The starting design was a 116-residue nanobody set against a bacterial histidine phosphatase family protein.

Target sequence: MRIVLIRHGETEWNRIRRFQGRSDIPLNERGKEQVRALAEVLKNEHVAALYTSPLTRAVETALIIGTYHPAAPLLLEEGFVEMDLGEFDGMDAAHWAEHHAEFMKQWIKSPGVLQMPGGESLAQVQARAVASLKRIIQAHGAGESLLVCSHNFVILTLLCHAFHRPLDEFRTLKQDTAAFSTLTVSADGTLAVETLNERSHLRA

Starting binder: EVQLVESGGGLVQPGRSLTLSCAASGFTTRDSVMGWYRQAPGKQRELVAAIVRENTFYADSVKGRFTISRDNAKNSIYLQMNSLRPEDTALYYCAAYLPGPNGNYWGQGTQVTVSS

Here is the predicted structure of the unmutated complex.
């Protein structure tokens, strides 16, 4: 079984460096172009299902890709919704760095269990994302390929899980918008990372 | 109980227009992901149009001719089909994508036949 982890295409909040958690921001025009290029790369993949976060940017990504996979169902998966950034959602990154310096120090030092005020920790994101992934794996056959459209923190916590890497090291991994990483699932359920942050379809 | 009921199909001449309706019950369409699919004889079911909040998506074959819309007061979505062609002949399905397991819901379909 292959699982393709896809980060949604660019949004305007990505472009202007505004924190984007549960706020429901759609793809911008560049994001749609990125996802069309991604869809071309994935058009010959034998997809059994497209799982997506319910947030608009992820659903739009899944719908564009799904035009090449008409027989594959599109399925919303709540476990793949982006990290709840709580009070920081919608905040400009430069403003955040200036006005929340003490939180930023803890975020750099020990991000894994640090709770966003009114939101989630990376540990909470990982727990729900891994639970959803395990359920999805059990619902499909060994020879199938699955697409998962999700977000930065969800994908990075899943990659940490697959690498057996602690969440405090999540910044050693990267997943660009409209890029993908591929997992393989062996017969005993073991995850392995086949490709990481594949973005050759994206033009600079 | 989630239900989707399509209506508005029929026999029409090429170049004419038709409006399909999908009445939803058991959930609120306001923020739901919904769409129209079609299946022509001997072909796979294909996406025609989808609506995600205020954003709309169209298959290339219908872009510029078809319009999806939502009326939250009537808990319904619509497909306005203009400049119909014989290749638009198909069984048209309304779909809703709701959170949770088994979140895909389909209507029974409404037949559109475009013929001289």
């Amino acid at each position: 079984m292959r699982i393709v982890l896809i980060r949604h295409g660019e949004t305007e909040w990505n472009r202007i460096r505004r924190f984007q958690g549960r706020s429901d921001i759609p793809l911008n025009e560049r994001g749609k172009e990125q996802v069309r290029a991604l869809a071309e790369v994935l058009k010959n993949e034998h997809v059994a299902a497209l799982y997506t976060s319910p947030l608009t940017r992820a659903v739009e990504t899944a719908l564009i890709i799904g035009t090449y996979h008409p027989a594959a169902p599109l399925l919303l998966e709540e476990g793949f919704v982006e990290m709840d950034l709580g009070e920081f959602d919608g905040m400009d990154a430069a403003h955040w760095a200036e006005h929340h310096a003490e939180f930023m120090k803890q975020w750099i030092k020990s991000p894994g269990v640090l709770q966003m005020p009114g939101g989630e920790s990376l540990a909470q994101v990982q727990a729900r994302a891994v639970a959803s992934l395990k359920r999805i794996i059990q619902a499909h056959g060994a020879g199938e390929s699955l697409l998962v459209c999700s977000h930065n923190f969800v994908i990075l916590t899943l990659l940490c899980h697959a690498f057996h890497r602690p969440l405090d090291e999540f910044r050693t991994l990267k997943q660009d918008t409209a890029a993908f990483s591929t997992l393989t699932v062996s017969a005993d359920g073991t995850l392995a990372v086949e490709t990481l942050n594949e973005r050759s379809h994206l033009r600079a | 109980e989630v239900q989707l009921v399509e209506s508005g199909g029929g026999l029409v001449q090429p170049g004419r227009s038709l409006t399909l309706s999908c009445a939803a019950s058991g959930f609120t369409t306001r923020d739901s992901v919904m769409g129209w699919y079609r299946q022509a004889p001997g072909k796979q079911r294909e996406l025609v149009a989808a609506i995600v909040r205020e954003n709309t998506f169209y298959a290339d074959s219908v872009k510029g001719r078809f319009t999806i819309s939502r009326d939250n007061a009537k808990n319904s979505i619509y497909l306005q089909m203009n400049s119909l062609r014989p290749e638009d002949t198909a069984l048209y399905y309304c779909a809703a994508y709701l959170p949770g397991p088994n979140g895909n819901y389909w209507g029974q379909g409404t037949q559109v036949t475009v013929s001289s």

Nothing was measured in a lab: every structure and outcome was computed. Residues are numbered sequentially along each chain, without an antibody numbering scheme.

The binder's CDR2 lay along a target helix, with A50 against target L63, V52 against T56 and V59, and F57 across E60, L63 and I64. Binder R53 formed a salt bridge with target D24, and N55 a hydrogen bond with target E60. From CDR1, V33 touched target V59. CDR3 followed a target strand, where Y97 met target L74 and L76, N104 bonded to the L74 backbone, and P99 rested on nearby E78.

## Variant 1: positions 99 and 103

The computed guess was that P to V at position 99, with G to K at position 103, greatly strengthened binding. V99 lay against target L76, whereas proline had met E78. K103 only grazed target P73 and L75, where glycine had made no lasting contact, and binder L47 and Y97 gained packing against target L63.

Valine suits an extended backbone and a leucine neighbour, although neither edit was tested alone. This variant became the template, the design on which further edits were made.

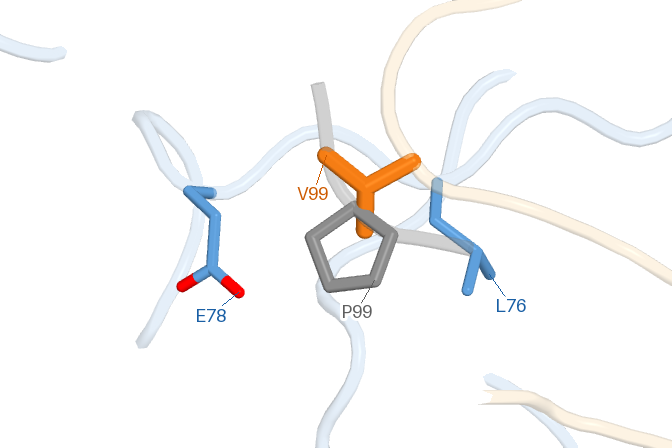
P to V at position 99, with the old side chain gray, the new one orange, and target L76 and E78 blue. The close-ups each come from a single predicted structure, whose polar contacts are dashed; some don't hold up in repeat predictions, and the text doesn't count them.

## Variant 2: positions 30 and 97

Introducing R to S at position 30 and Y to Q at position 97 was predicted to raise binding. Position 30 had no stable contact before or after. Y97 had spanned target L63, L74 and L76, while Q97 kept only L74, but binder G100 gained a backbone-to-backbone hydrogen bond with target L76. The slimmer side chain may have let CDR3 settle against the strand. Both edits entered the template.

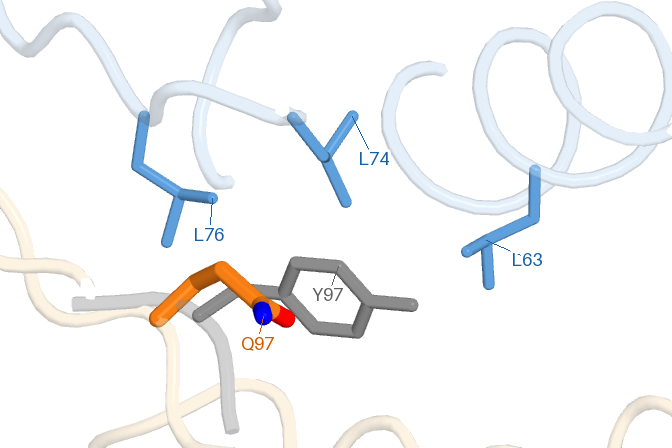
Y to Q at position 97, beside target L63, L74 and L76.

## Variant 3: position 53

With R to S at position 53, the modelled verdict for binding was impairment. The salt bridge to target D24 disappeared, and the short, uncharged serine merely brushed D24 and T56. The template kept arginine.

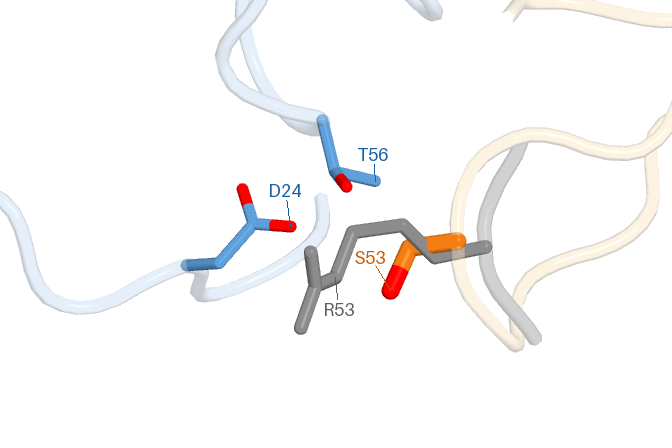
R to S at position 53, near target D24 and T56.

## Variant 4: positions 57 and 98

The bottom line on F to V at position 57, with L to V at position 98, was much poorer predicted binding. F57 had covered target L63, I64 and T67, but valine reached only E60. Position 98 lost its faint contact with target L76, and binder G100 lost its backbone bond. Uncovering the helix's nonpolar patch was a likely cost, though either edit could have contributed. Neither was kept.

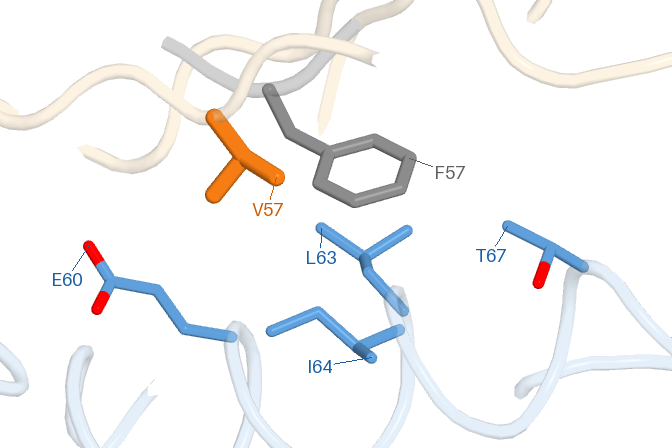
F to V at position 57, with target E60, L63, I64 and T67.

## Variant 5: position 57

F to E at position 57 was expected to weaken binding severely. The binder could no longer be placed reliably, so its new contacts were unknown. A charged carboxylate was presumably a poor substitute for a ring lying on target L63 and I64. The template stood.

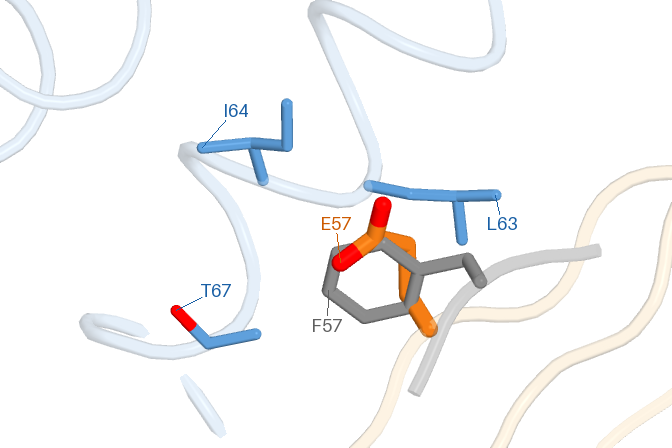
F to E at position 57, with target L63, I64 and T67.

## Variant 6: positions 57 and 97

The prediction was that F to R at position 57, with Q to Y at position 97, greatly weakened binding. No dependable arrangement replaced the old helix and strand contacts. Tyrosine had been accommodated at 97 earlier, so suspicion fell mainly on placing arginine's charge at the nonpolar patch. Both edits were dropped.

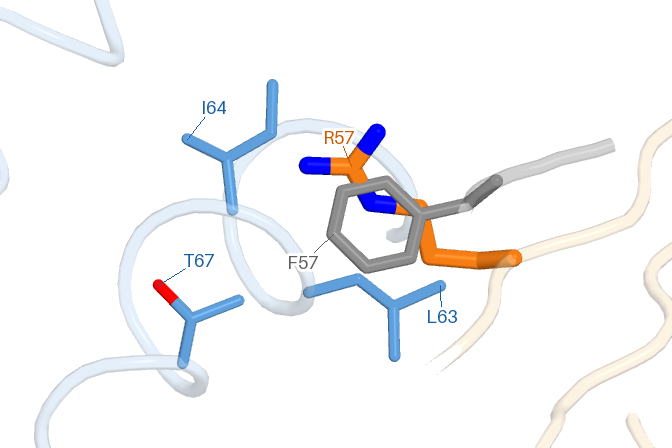
F to R at position 57, with target L63, I64 and T67.

## Variant 7: position 57

Introducing F to W at position 57 sharply lowered predicted binding, and the binder's placement became uncertain. Aromatic character alone was evidently insufficient: the larger indole may not have fitted where phenylalanine met target L63, I64 and T67. The template retained F57.

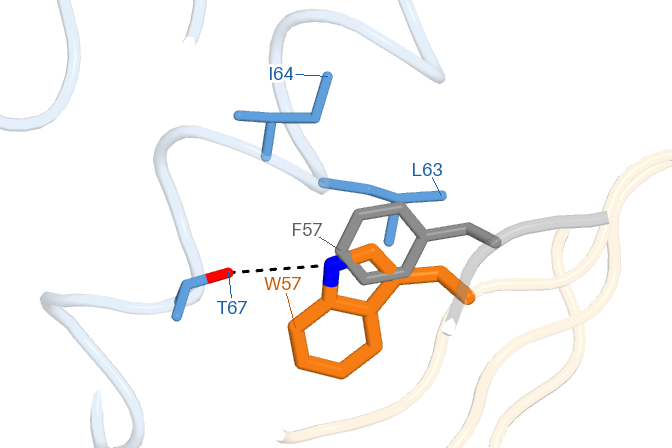
F to W at position 57, with target L63, I64 and T67.

## Variant 8: positions 97 and 99

For Q to F at position 97 and V to P at position 99, the computed verdict was a large impairment. F97 touched target L74, as glutamine had. However, V99 had nestled among target P54, L76 and E78, whereas proline only skimmed L76. This suggested that valine's packing mattered, without isolating it. Neither edit was retained.

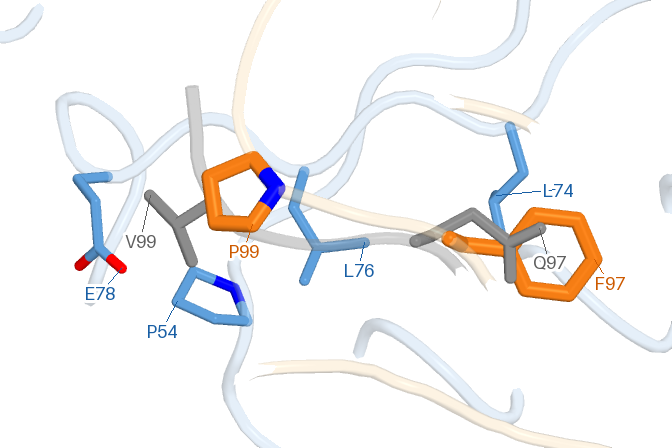
V to P at position 99 and Q to F at position 97, with target P54, L74, L76 and E78.

## Variant 9: positions 52 and 57

The net result of V to I at position 52 and F to P at position 57 was poorer predicted binding. I52 kept valine's contacts with target T56 and V59, adding E60, L63 and a backbone hydrogen bond to T56. P57 traded the nonpolar patch for target E60, and binder G100 lost its bond to the strand. The gains at 52 apparently could not cover these losses, and the template was unchanged.

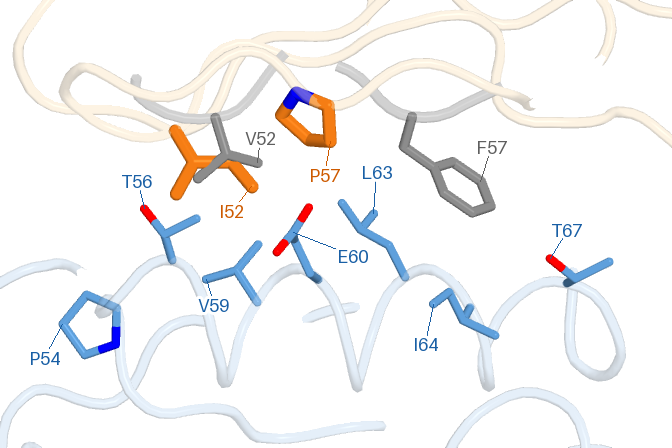
V to I at position 52 and F to P at position 57, with target residues including T56, V59, E60 and L63.

## Variant 10: position 100

G to L at position 100 was expected to weaken binding greatly. Glycine had bonded to the backbone of target L76, but with leucine no trustworthy complex emerged. That close approach may have required glycine's small size or backbone freedom. G100 stayed.

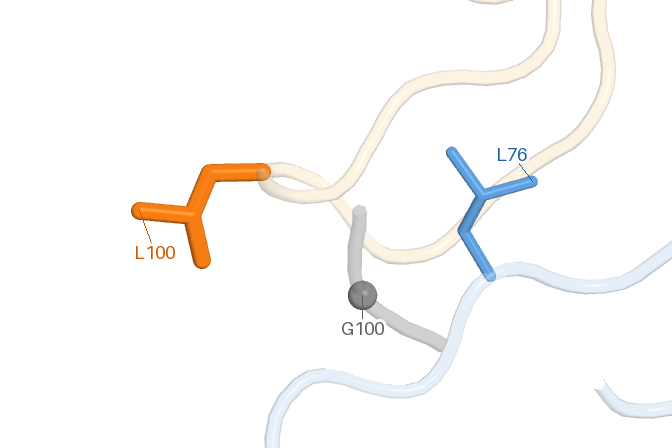
G to L at position 100 near target L76, with the variant overlaid on the template's pose.

## Variant 11: positions 50 and 99

The modelled guess was that A to V at position 50, with V to E at position 99, made binding much weaker. Position 50 still touched target L63, but the binder sat differently, and E99 formed a salt bridge with target R135 instead of packing on P54, L76 and E78. Glutamate plausibly suited neither the nonpolar residues nor the acidic E78 at the old site. Both edits were discarded.

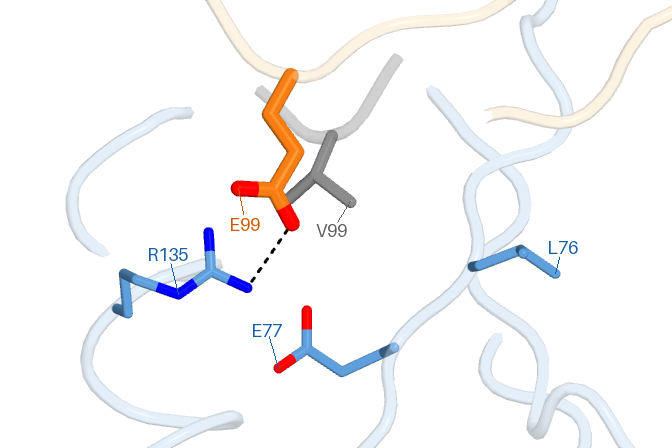
V to E at position 99 near target L76, E77 and R135, with the old binder overlaid on the new pose.

## Variant 12: position 53

Introducing R to K at position 53 lowered predicted binding. Lysine preserved the charge yet lost the salt bridge, making only glancing contact with target D24 and T56. Together with the serine result, this pointed to a need for arginine's reach and forked guanidinium group. R53 remained.

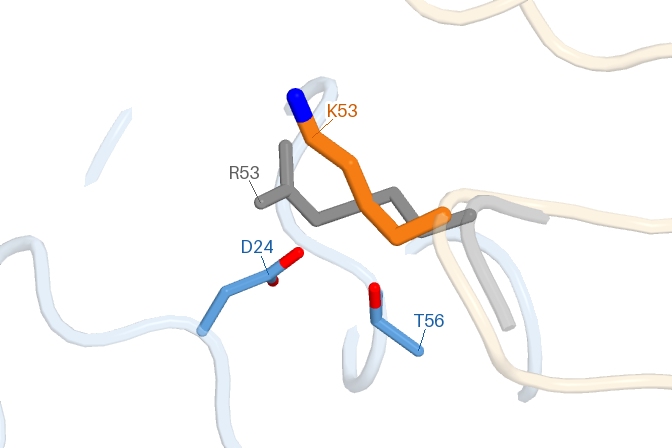
R to K at position 53, near target D24 and T56.

## Variant 13: positions 55 and 98

With N to T at position 55 and L to Y at position 98, the predicted verdict was severe impairment. N55 had rested on target P26 and T56, and L98 had lightly touched target L76. The variant had no reliable placement, so contacts could not show whether threonine's branching or tyrosine's bulk was responsible. The template stood.

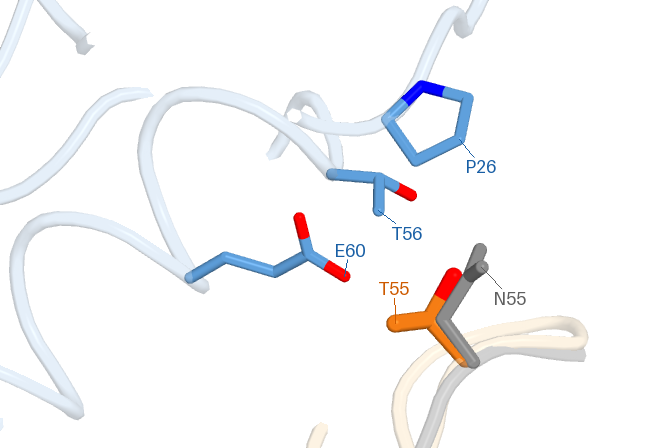
N to T at position 55 near target P26, T56 and E60, overlaid on the template's pose.

## Variant 14: positions 55 and 104

The upshot of N to V at position 55 and N to F at position 104 was far poorer computed binding. Hydrophobic groups replaced two amides, one beside target P26 and T56, the other bonded to the target L74 backbone. Phenylalanine's side chain could not supply that bond, but with the binder's position unresolved, the cause remained open. Neither edit was kept.

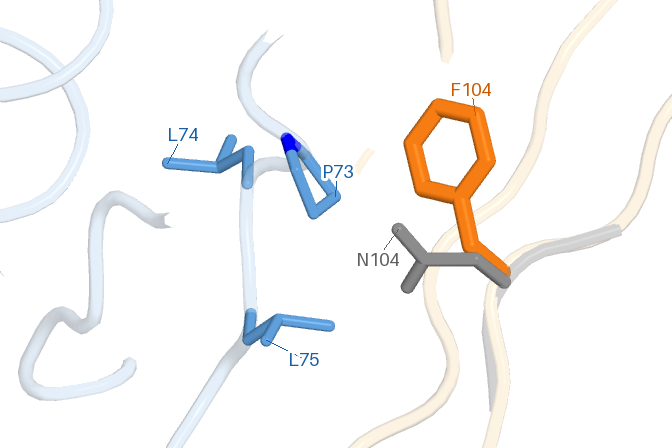
N to F at position 104 near target P73, L74 and L75, overlaid on the template's pose.

## Variant 15: positions 97 and 104

Q to H at position 97, with N to Q at position 104, was expected to leave binding about as it was. Q104 preserved the hydrogen bond to the target L74 backbone and added packing on P73. H97 kept its L74 contact, bonded to that backbone and reached target L76. Binder G100 lost its bond, however, perhaps cancelling these gains. The template was retained.

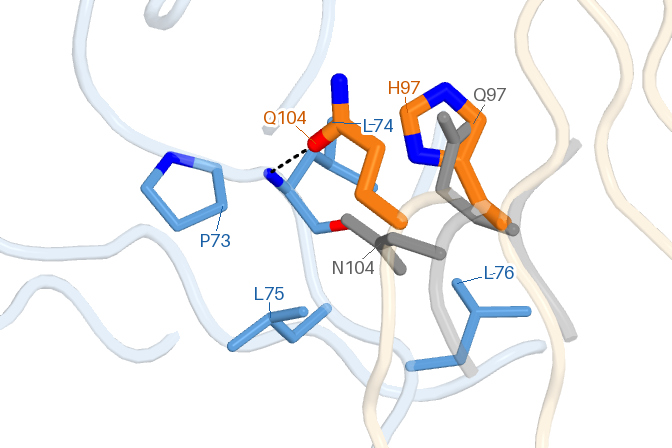
N to Q at position 104 and Q to H at position 97, along target P73 through L76.

## Variant 16: position 55

The prediction was that N to S at position 55 greatly strengthened binding. Whereas asparagine had leaned on target P26 and T56, serine packed against target E60 and hydrogen-bonded to it. Binder R53 also gained hydrogen bonds to target T56 and the P54 backbone. The smaller polar residue probably let CDR2 seat more closely. This edit joined the template.

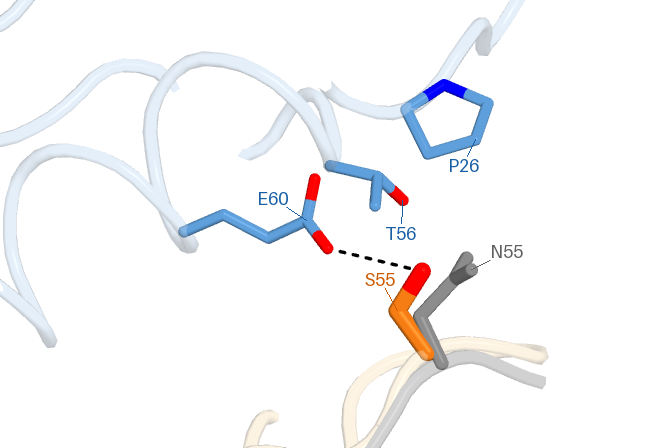
N to S at position 55, with target P26, T56 and E60.

## Variant 17: positions 53 and 100

Introducing R to S at position 53 and G to I at position 100 steeply lowered predicted binding. Serine lost arginine's links to target D24, P54 and T56, barely reaching D24 and T56, while I100 lost glycine's backbone bond to target L76. New contacts with L76 from binder Q97 and N102 evidently did not compensate. Both edits were left out.

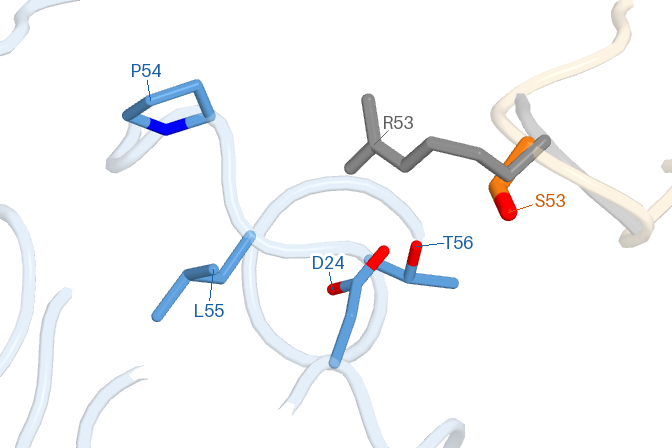
R to S at position 53, with target D24, P54, L55 and T56.

## The final design

The best design overall was variant 16, with far better predicted binding than the start. It carried S30, S55, Q97, V99 and K103.

Final binder: EVQLVESGGGLVQPGRSLTLSCAASGFTTSDSVMGWYRQAPGKQRELVAAIVRESTFYADSVKGRFTISRDNAKNSIYLQMNSLRPEDTALYYCAAQLVGPNKNYWGQGTQVTVSS

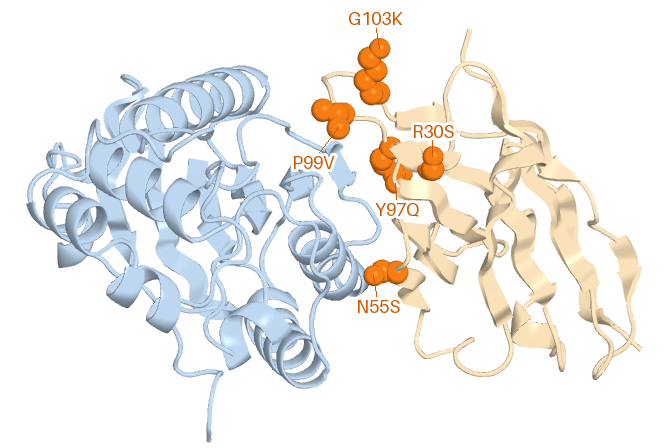
The final complex, with the target pale blue, the binder pale orange, and side chains that differ from the start as orange spheres.

Around the target helix, the predictions favored phenylalanine at binder position 57 over target L63, I64 and T67, supported by the binder's small nonpolar V33, A50 and V52. They also favored arginine at 53 to reach target D24, and a small hydroxyl side chain at 55 to bond with target E60.

Along the strand, they favored compact, nonpolar valine at 99, glycine at 100 against the target L76 backbone, and polar residues at 97 and 104 beside target L74, where glutamine with asparagine and histidine with glutamine fared alike. The separate contributions of binder S30 and K103 were never established.

The predictions argued against charge or extra bulk at 57, shorter side chains at 53, and bulky residues at 100. Less directly, because those edits came in pairs, they disfavored valine or proline at 57, branched residues at 55, proline or glutamate at 99, and phenylalanine at 104.